Student: The target is a glutaredoxin domain-containing protein from Actinomycetota, with this sequence: MSEIVLYGADWCGDCRRAKAWLREHEVPFTDVDVEHDDAARDKAIEIAGGRKNIPVIVLPDGAVLVEPTTTQLAQAIKR

The starting minibinder is: GSEELSREEALALLRALVREQGIFDDLDDEARAEFERAMERNVDLFGGTVDSVRRLVADARENVEEYKRRRRARRAAG

Here is the predicted structure of the unmutated complex.
């Protein structure tokens, strides 16, 4: 159905590290820029329950990770 | 919100820390202005606490270091 969706910003170090991990492990994802897109930013905050924290990562089953460690990301994906 | 920072307080703290740490010191005026604007855009993406401002300072450092690496690479190649 859908792939992972990552809401983040290139300026954000945690976002860069999460994307690098996904690319290294050949996990496809959609990279949504929230720095230059107010609608995308508002969506990410809504998904995160009102929190202003990035990255916000939505898994194909709808599960939401906010600022996950790479261990948490790996565990959520390989379940 | 007793312990959370307003946007203006967070930005003021962020600017003070970047200045104290000299993160932008060896950038030309144009690059400094770009990083200042990026910093202002990104302050709205963090939770507005002292800890979140410290993470934003670390991000600023990483981005400036990457810019400097690319600048050195261009000079070495040219």
């Amino acid at each position: 159905m859908s792939e992972i969706v990552l809401y983040g910003a290139d300026w954000c170090g945690d976002c860069r590290r999460a994307k690098a991990w996904l690319r290294e492990h050949e996990v496809p994802f959609t990279d949504v820029d929230v720095e230059h897109d107010d609608a995308a930013r508002d969506k990410a905050i809504e998904i995160a329950g009102g929190r202003k924290n990035i990255p916000v990562i939505v898994l194909p089953d709808g599960a939401v990770l906010v600022e996950p460690t790479t261990t948490q990301l790996a565990q959520a994906i390989k379940r | 919100g007793s312990e959370e920072l307003s946007r203006e307080e967070a930005l003021a703290l962020l600017r003070a820390l970047v200045r104290e740490q000299g993160i932008f010191d060896d950038l030309d005026d144009e690059a400094r202005a770009e990083f200042e604007r990026a910093m202002e855009r990104n302050v709205d993406l963090f939770g507005g606490t002292v800890d979140s401002v410290r993470r934003l300072v670390a991000d600023a450092r990483e981005n400036v270091e990457e810019y400097k690496r690319r600048r050195r690479a261009r000079r070495a190649a040219g």

Every structure and binding effect we discuss is a computed prediction, and none is measured.

The first step is D44T/N63M. In binder helix 2, Asp44 grazes target Lys52, while Asp63's place in helix 3 is held by an asparagine, Asn63, which rests against target Trp11 and hydrogen-bonds to its backbone. Is binding enhanced by this variant?

Tutor: No, predicted binding is diminished, and no reliable binding mode emerges. Methionine cannot supply asparagine's hydrogen bond, a plausible cause, though either replacement could contribute. The starting design remains the parent sequence.

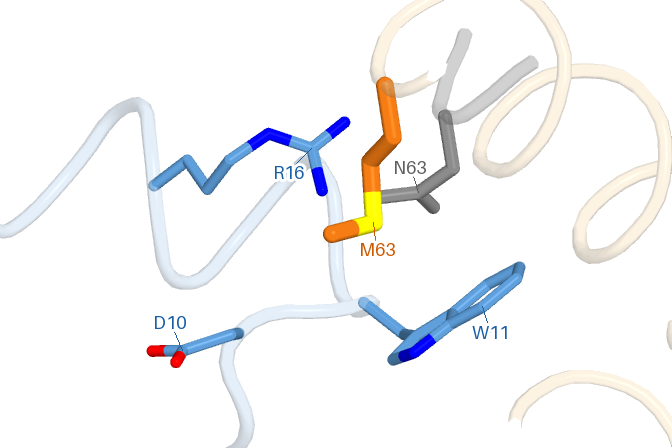
N63M is shown with the old side chain in gray, the new one in orange, and target Asp10, Trp11 and Arg16 in blue. The close-ups each come from a single predicted structure, whose polar contacts are dashed; the text counts only contacts that most of the models share.

Student: Binder Phe35 brushes target Trp11, and binder Arg55 forms a salt bridge with target Glu67. Tell me plainly whether F35W/R55L helps or harms binding.

Tutor: It harms predicted binding greatly, leaving the binder's placement uncertain. Leucine has no charge to offer the glutamate, and tryptophan may crowd helix 2, but their effects cannot be separated.

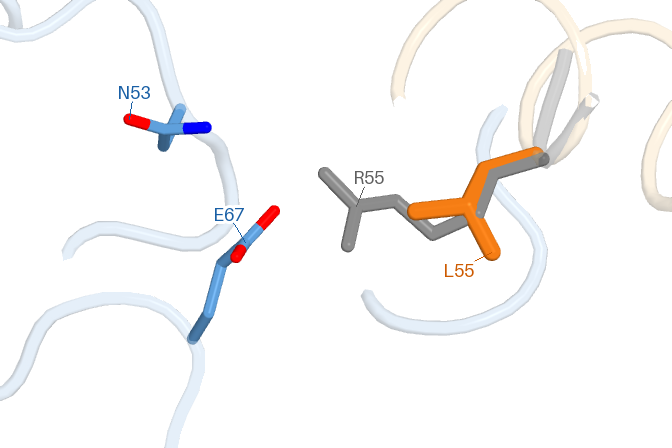
R55L is overlaid on the earlier design's pose, beside target Asn53 and Glu67.

Student: Binder Phe46, at the end of helix 2, shares a backbone hydrogen bond with target Lys52, while Glu66 in binder helix 3 has no stable contact. Can F46Q/E66R be regarded as beneficial?

Tutor: Yes, it is predicted to be highly beneficial, and it becomes the parent sequence. Gln46 keeps the backbone bond. Arg66 forms a salt bridge with target Asp10 and lies against target Arg16, despite their like charges. Binder Phe35 now packs against target Trp11 as binder Leu56 eases away, and binder Leu45 reaches target Glu35. The new salt bridge is an attractive explanation, but neither replacement is tested alone.

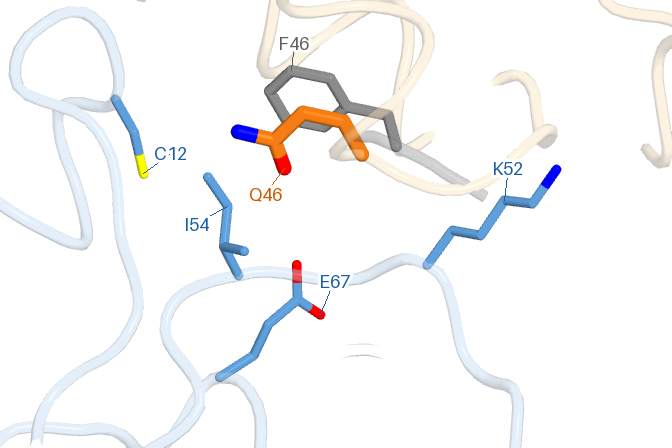
F46Q is shown with target Cys12, Lys52, Ile54 and Glu67.

Student: Gln46 has that backbone bond, and binder Ala60 sits against target Trp11. Is binding enhanced by Q46Y/A60K?

Tutor: No, it is sharply diminished in the prediction, with no dependable pose. A long, charged lysine probably fits poorly where alanine meets the indole ring, although tyrosine may share the blame.

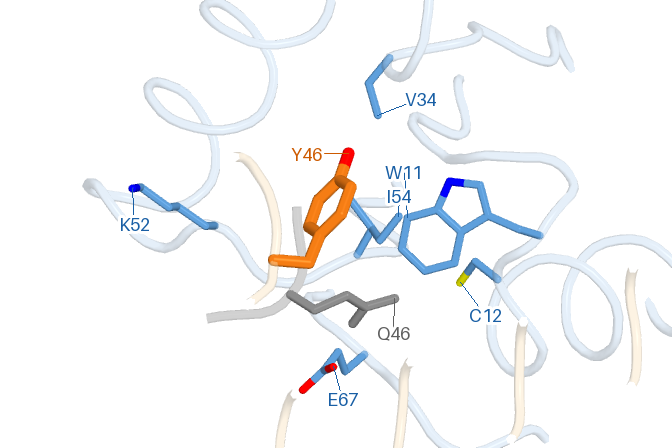
Q46Y appears among target Trp11, Cys12, Val34, Lys52, Ile54 and Glu67.

Student: In binder helix 3, Glu62 makes salt bridges with target Arg16 and Arg17. Does E62T help or harm?

Tutor: It harms modelled binding. Thr62 only skims target Arg16, and binder Arg55 loses its salt bridge to target Glu67. A short, neutral side chain seems a poor match for this positive patch.

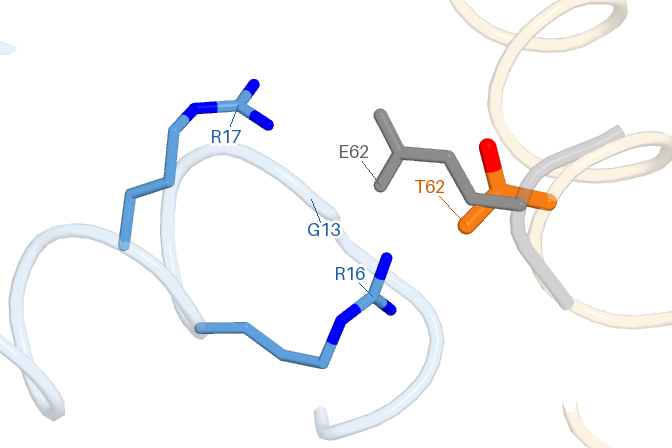
E62T is shown beside target Gly13, Arg16 and Arg17.

Student: Binder Ala38 packs against target Trp11, and binder Asp44 lightly contacts target Arg41 and Lys52. Can A38G/D44E be considered beneficial?

Tutor: No, it is predicted to be very detrimental, and the complex is poorly defined. Glycine removes the methyl group facing the ring and may loosen helix 2, though Glu44 could also matter.

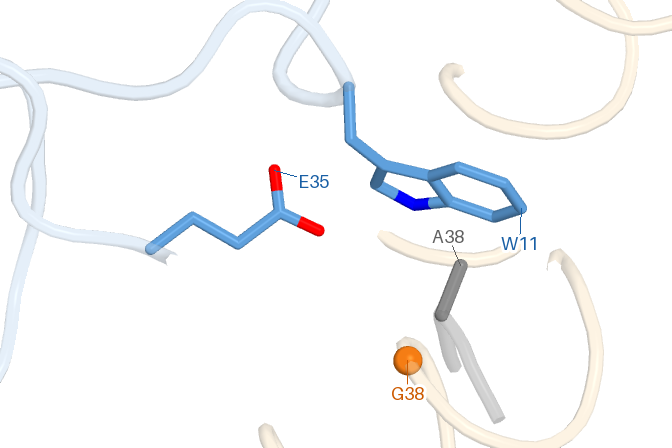
A38G is laid onto the earlier design's pose, near target Trp11 and Glu35.

Student: Asn42 in binder helix 2 touches target Trp11 and Glu35, hydrogen-bonding to the latter. Does N42S enhance binding?

Tutor: No, expected binding is greatly diminished. Ser42 still meets Trp11 but loses Glu35, probably because it is too short. Binder Asn63 gains a hydrogen bond to target Arg16, while contacts from binder Arg41, Gly47 and Asp59 to target His36, Lys52 and Cys12, respectively, disappear.

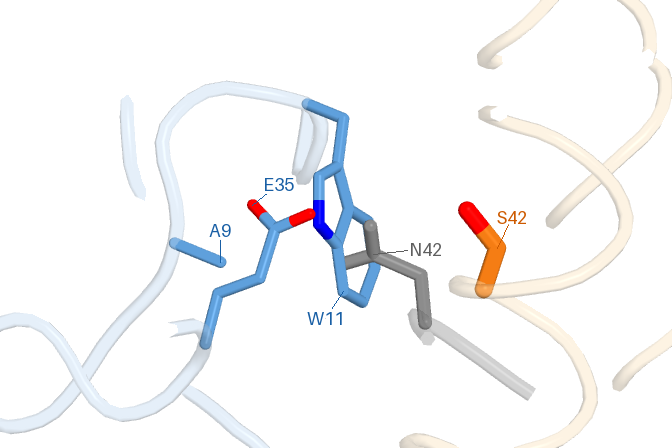
N42S is shown with target Ala9, Trp11 and Glu35.

Student: Binder Asn63 still holds target Trp11 through packing and a hydrogen bond. Tell me plainly whether N63F helps or harms.

Tutor: It harms predicted binding severely. Phe63 lies against target Asp10 and Trp11 without the hydrogen bond, and other contacts with target Trp11, Glu35 and Lys52 fall away. Nonpolar bulk apparently cannot substitute for a polar partner to the backbone.

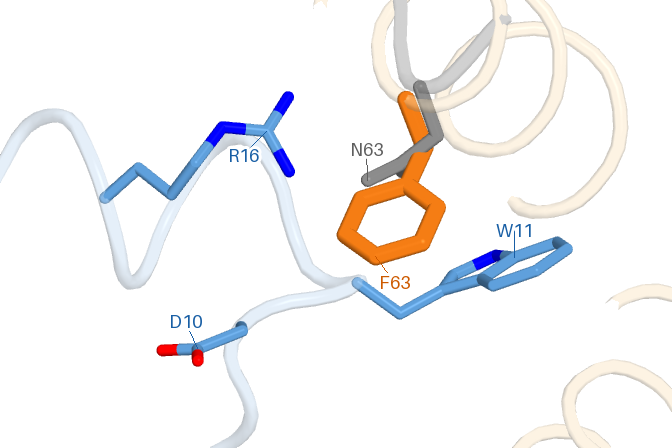
N63F appears beside target Asp10, Trp11 and Arg16.

Student: Returning to binder Glu62, paired with target Arg16 and Arg17, can E62P be regarded as beneficial?

Tutor: No, it is computed to be strongly detrimental, with no convincing docked arrangement. Proline removes the charge and, lacking a backbone NH, probably disrupts helix 3 too.

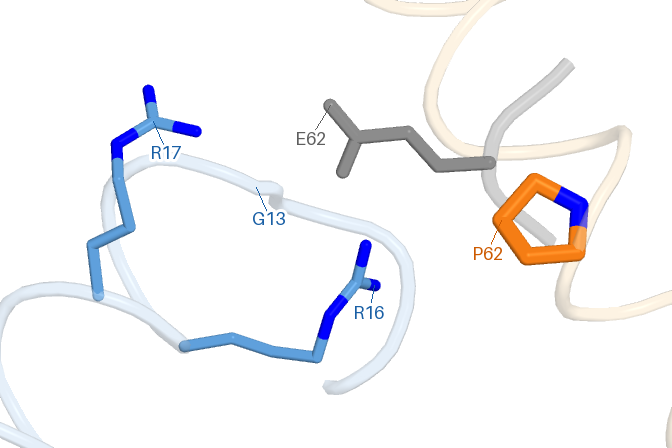
E62P is shown near target Gly13, Arg16 and Arg17.

Student: Is binding enhanced by A60Y, where the binder's alanine rests on target Trp11?

Tutor: No, modelled binding is much diminished. Tyr60 finds no lasting contact, and binder Phe35, Ala38 and Met39 all lose Trp11. Binder Asn42 gains a hydrogen bond to that tryptophan, binder Leu45 packs against it, and binder Asp44 pairs with target Arg41. This reshuffling suggests that a large residue at position 60 distorts the pocket around the ring.

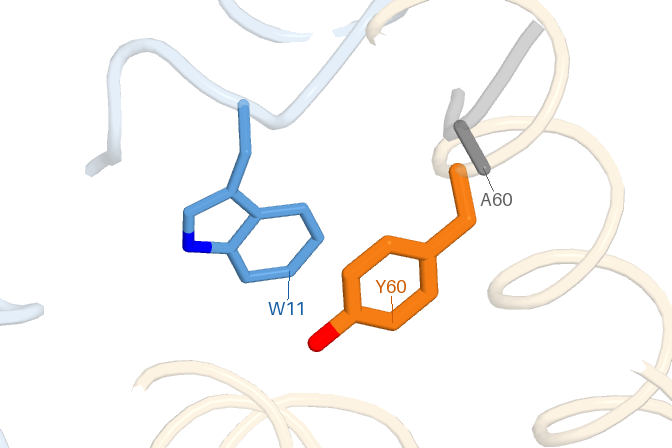
A60Y is shown with target Trp11.

Student: Binder Ala38 also lines that pocket. Binder Arg41 lies against target Glu35 and His36, forming a salt bridge with the glutamate. Does A38Q/R41A help or harm?

Tutor: It harms predicted binding badly, and no trustworthy pose remains. Glutamine may overfill the pocket while alanine gives up the salt bridge, so either could be responsible.

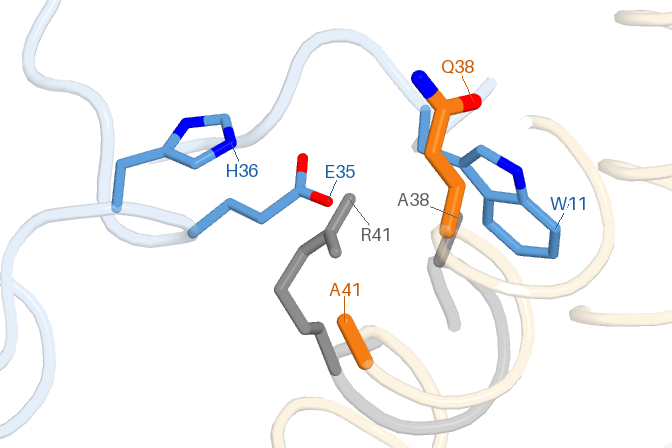
A38Q/R41A appears with target Trp11, Glu35 and His36.

Student: Binder Asn42 packs against target Trp11 and Glu35 and hydrogen-bonds to Glu35. Can N42Q be regarded as beneficial?

Tutor: Yes, it is beneficial in the prediction and joins the parent sequence. Gln42 retains the Trp11 packing and the hydrogen bond. Binder Asp44 and Leu45 gain backbone hydrogen bonds to target Arg41, and binder Gln46 meets target Ile54. Binder Phe35 and Arg41 lose their packing, though the arginine keeps its salt bridge. The longer amide may let helix 2 settle differently while holding Glu35, which serine fails to do.

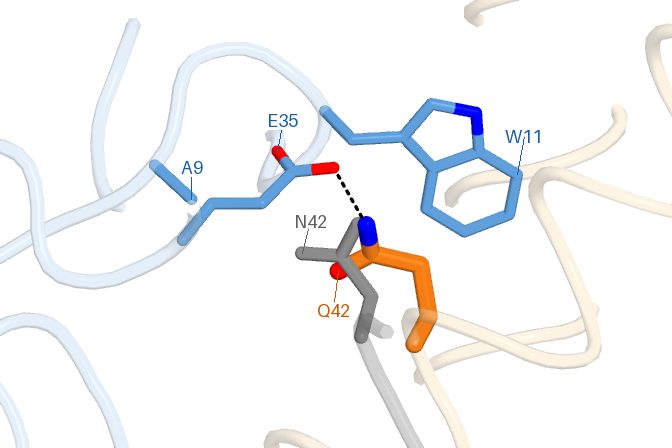
N42Q is shown beside target Ala9, Trp11 and Glu35.

Student: Is binding enhanced by N63D, at the binder asparagine that bonds to the backbone of target Trp11?

Tutor: No, computed binding is steeply diminished, and the pose is unresolved. Aspartate has a similar shape but carries a charge and lacks the amide NH2, suggesting that this site needs a hydrogen-bond donor.

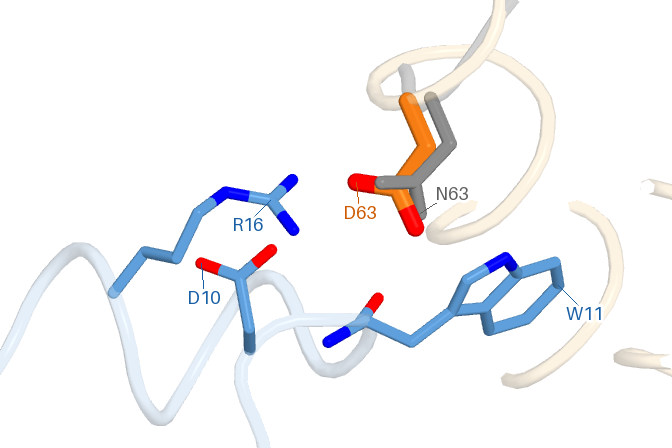
N63D is superimposed on the earlier design's pose, with target Asp10, Trp11 and Arg16.

Student: Asp59 in binder helix 3 nestles against target Trp11 and Cys12 and hydrogen-bonds to the backbone of target Gly13. Does D59M help or harm?

Tutor: It harms expected binding greatly, with no clear placement on the target. A carboxylate suits the exposed backbone NH groups where a helix begins, as one does at Gly13, and methionine presumably cannot fill that role.

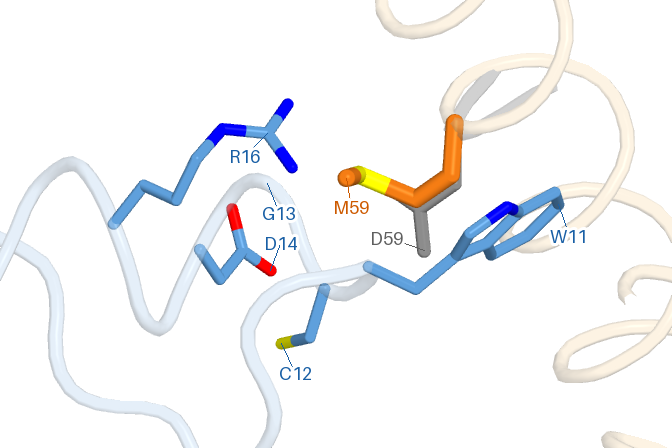
D59M is overlaid on the earlier design's pose, near target Trp11, Cys12, Gly13, Asp14 and Arg16.

Student: L56V/D59E changes that same aspartate along with binder Leu56, which only grazes target Trp11. Can it be considered beneficial?

Tutor: No, it is predicted to be highly detrimental, and no reliable complex emerges. Glutamate keeps the charge, so its extra length may spoil the fit at target Gly13. Valine is also less suited to a helix, which leaves the cause open.

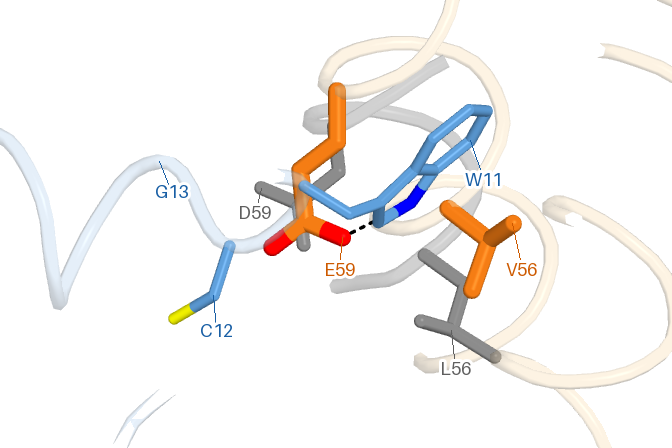
L56V/D59E is shown with target Trp11, Cys12 and Gly13.

Student: Binder Arg41 pairs with target Glu35, and binder Asn63 holds target Trp11. Is binding enhanced by R41N/N63L?

Tutor: No, it is greatly diminished in the model, and the binding mode is uncertain. Asparagine lacks the charge for the salt bridge, and leucine cannot make the side-chain hydrogen bond. Both losses may count.

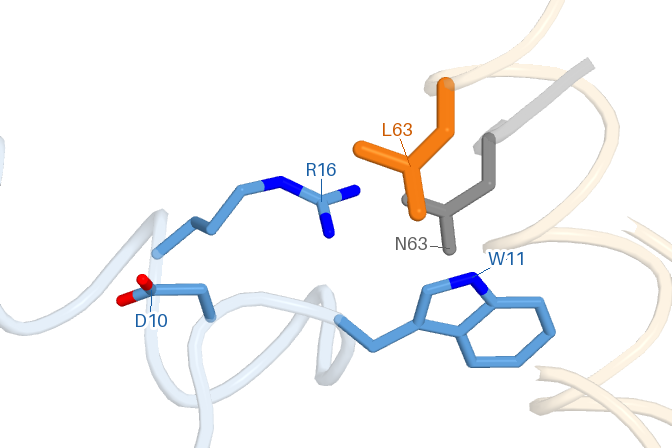
N63L appears near target Asp10, Trp11 and Arg16.

Student: Binder Leu45 packs against target Val34, Glu35 and Arg41, with a backbone hydrogen bond to that arginine. Gly47, in the following binder loop, brushes target Lys52. Tell me plainly whether L45W/G47W helps or harms.

Tutor: It harms predicted binding severely. Trp45 contacts target Trp11, Val34 and Arg41, while Trp47 hardly reaches target Lys52 and Asn53. Binder Ala38 and Met39 lose Trp11, and binder Gln42 loses its bond to target Glu35. The combined bulk probably shifts helix 2.

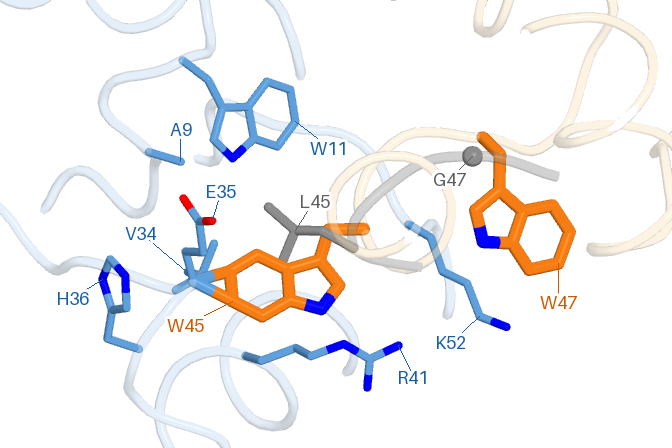
L45W/G47W is shown among target residues including Trp11, Val34, Glu35, Arg41 and Lys52.

Student: Leu17 in binder helix 1 has no persistent target contact, and binder Gln46 rests on target Ile54. Can L17R/Q46R be regarded as beneficial?

Tutor: Yes, it is predicted to be beneficial and becomes the parent sequence. Binder Arg17 likewise has no steady contact, while Arg46 packs against target Cys12 as well as Ile54. Its longer side chain may cover this surface better, though an indirect effect of L17R cannot be excluded.

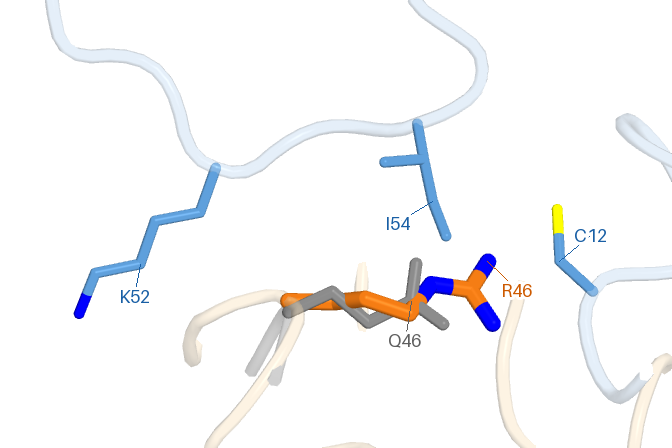
Q46R is shown beside target Cys12, Lys52 and Ile54.

Student: Which design is best overall?

Tutor: The one carrying L17R/N42Q/F46R/E66R relative to the start. Its predicted binding is far better, and its interface is modelled with confidence. Its sequence is: GSEELSREEALALLRARVREQGIFDDLDDEARAEFERAMERQVDLRGGTVDSVRRLVADARENVERYKRRRRARRAAG

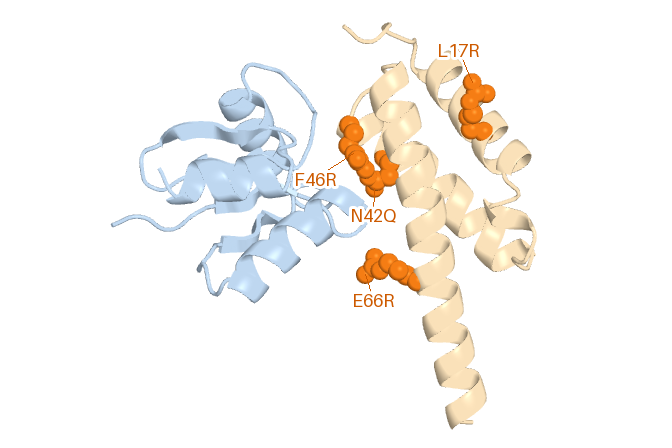
The whole final complex shows the target in pale blue and the binder in pale orange, with side chains that differ from the start as orange spheres.

Student: What does this target want from a binder?

Tutor: The predictions favor a snug pocket around target Trp11, lined by binder Ala38, Met39, Gln42, Asp59, Ala60 and Asn63. They favor alanine at 38 and 60, an amide at 42 that reaches target Glu35, and Asp59 and Asn63 as precise partners for the target's backbone.

Around the pocket, the favored design matches charges: binder Arg41 with target Glu35, binder Arg55 with target Asp14 and Glu67, binder Glu62 with target Arg16 and Arg17, and binder Arg66 with target Asp10. Binder Leu45 and Arg46 add packing near target Val34 and Ile54. Evidence is firmest for binder positions 42, 59, 60, 62 and 63, where replacements are tried singly.

The predictions argue against crowding the tryptophan, trading backbone hydrogen bonds for nonpolar bulk, removing paired charges, or putting proline or glycine into the contact helices.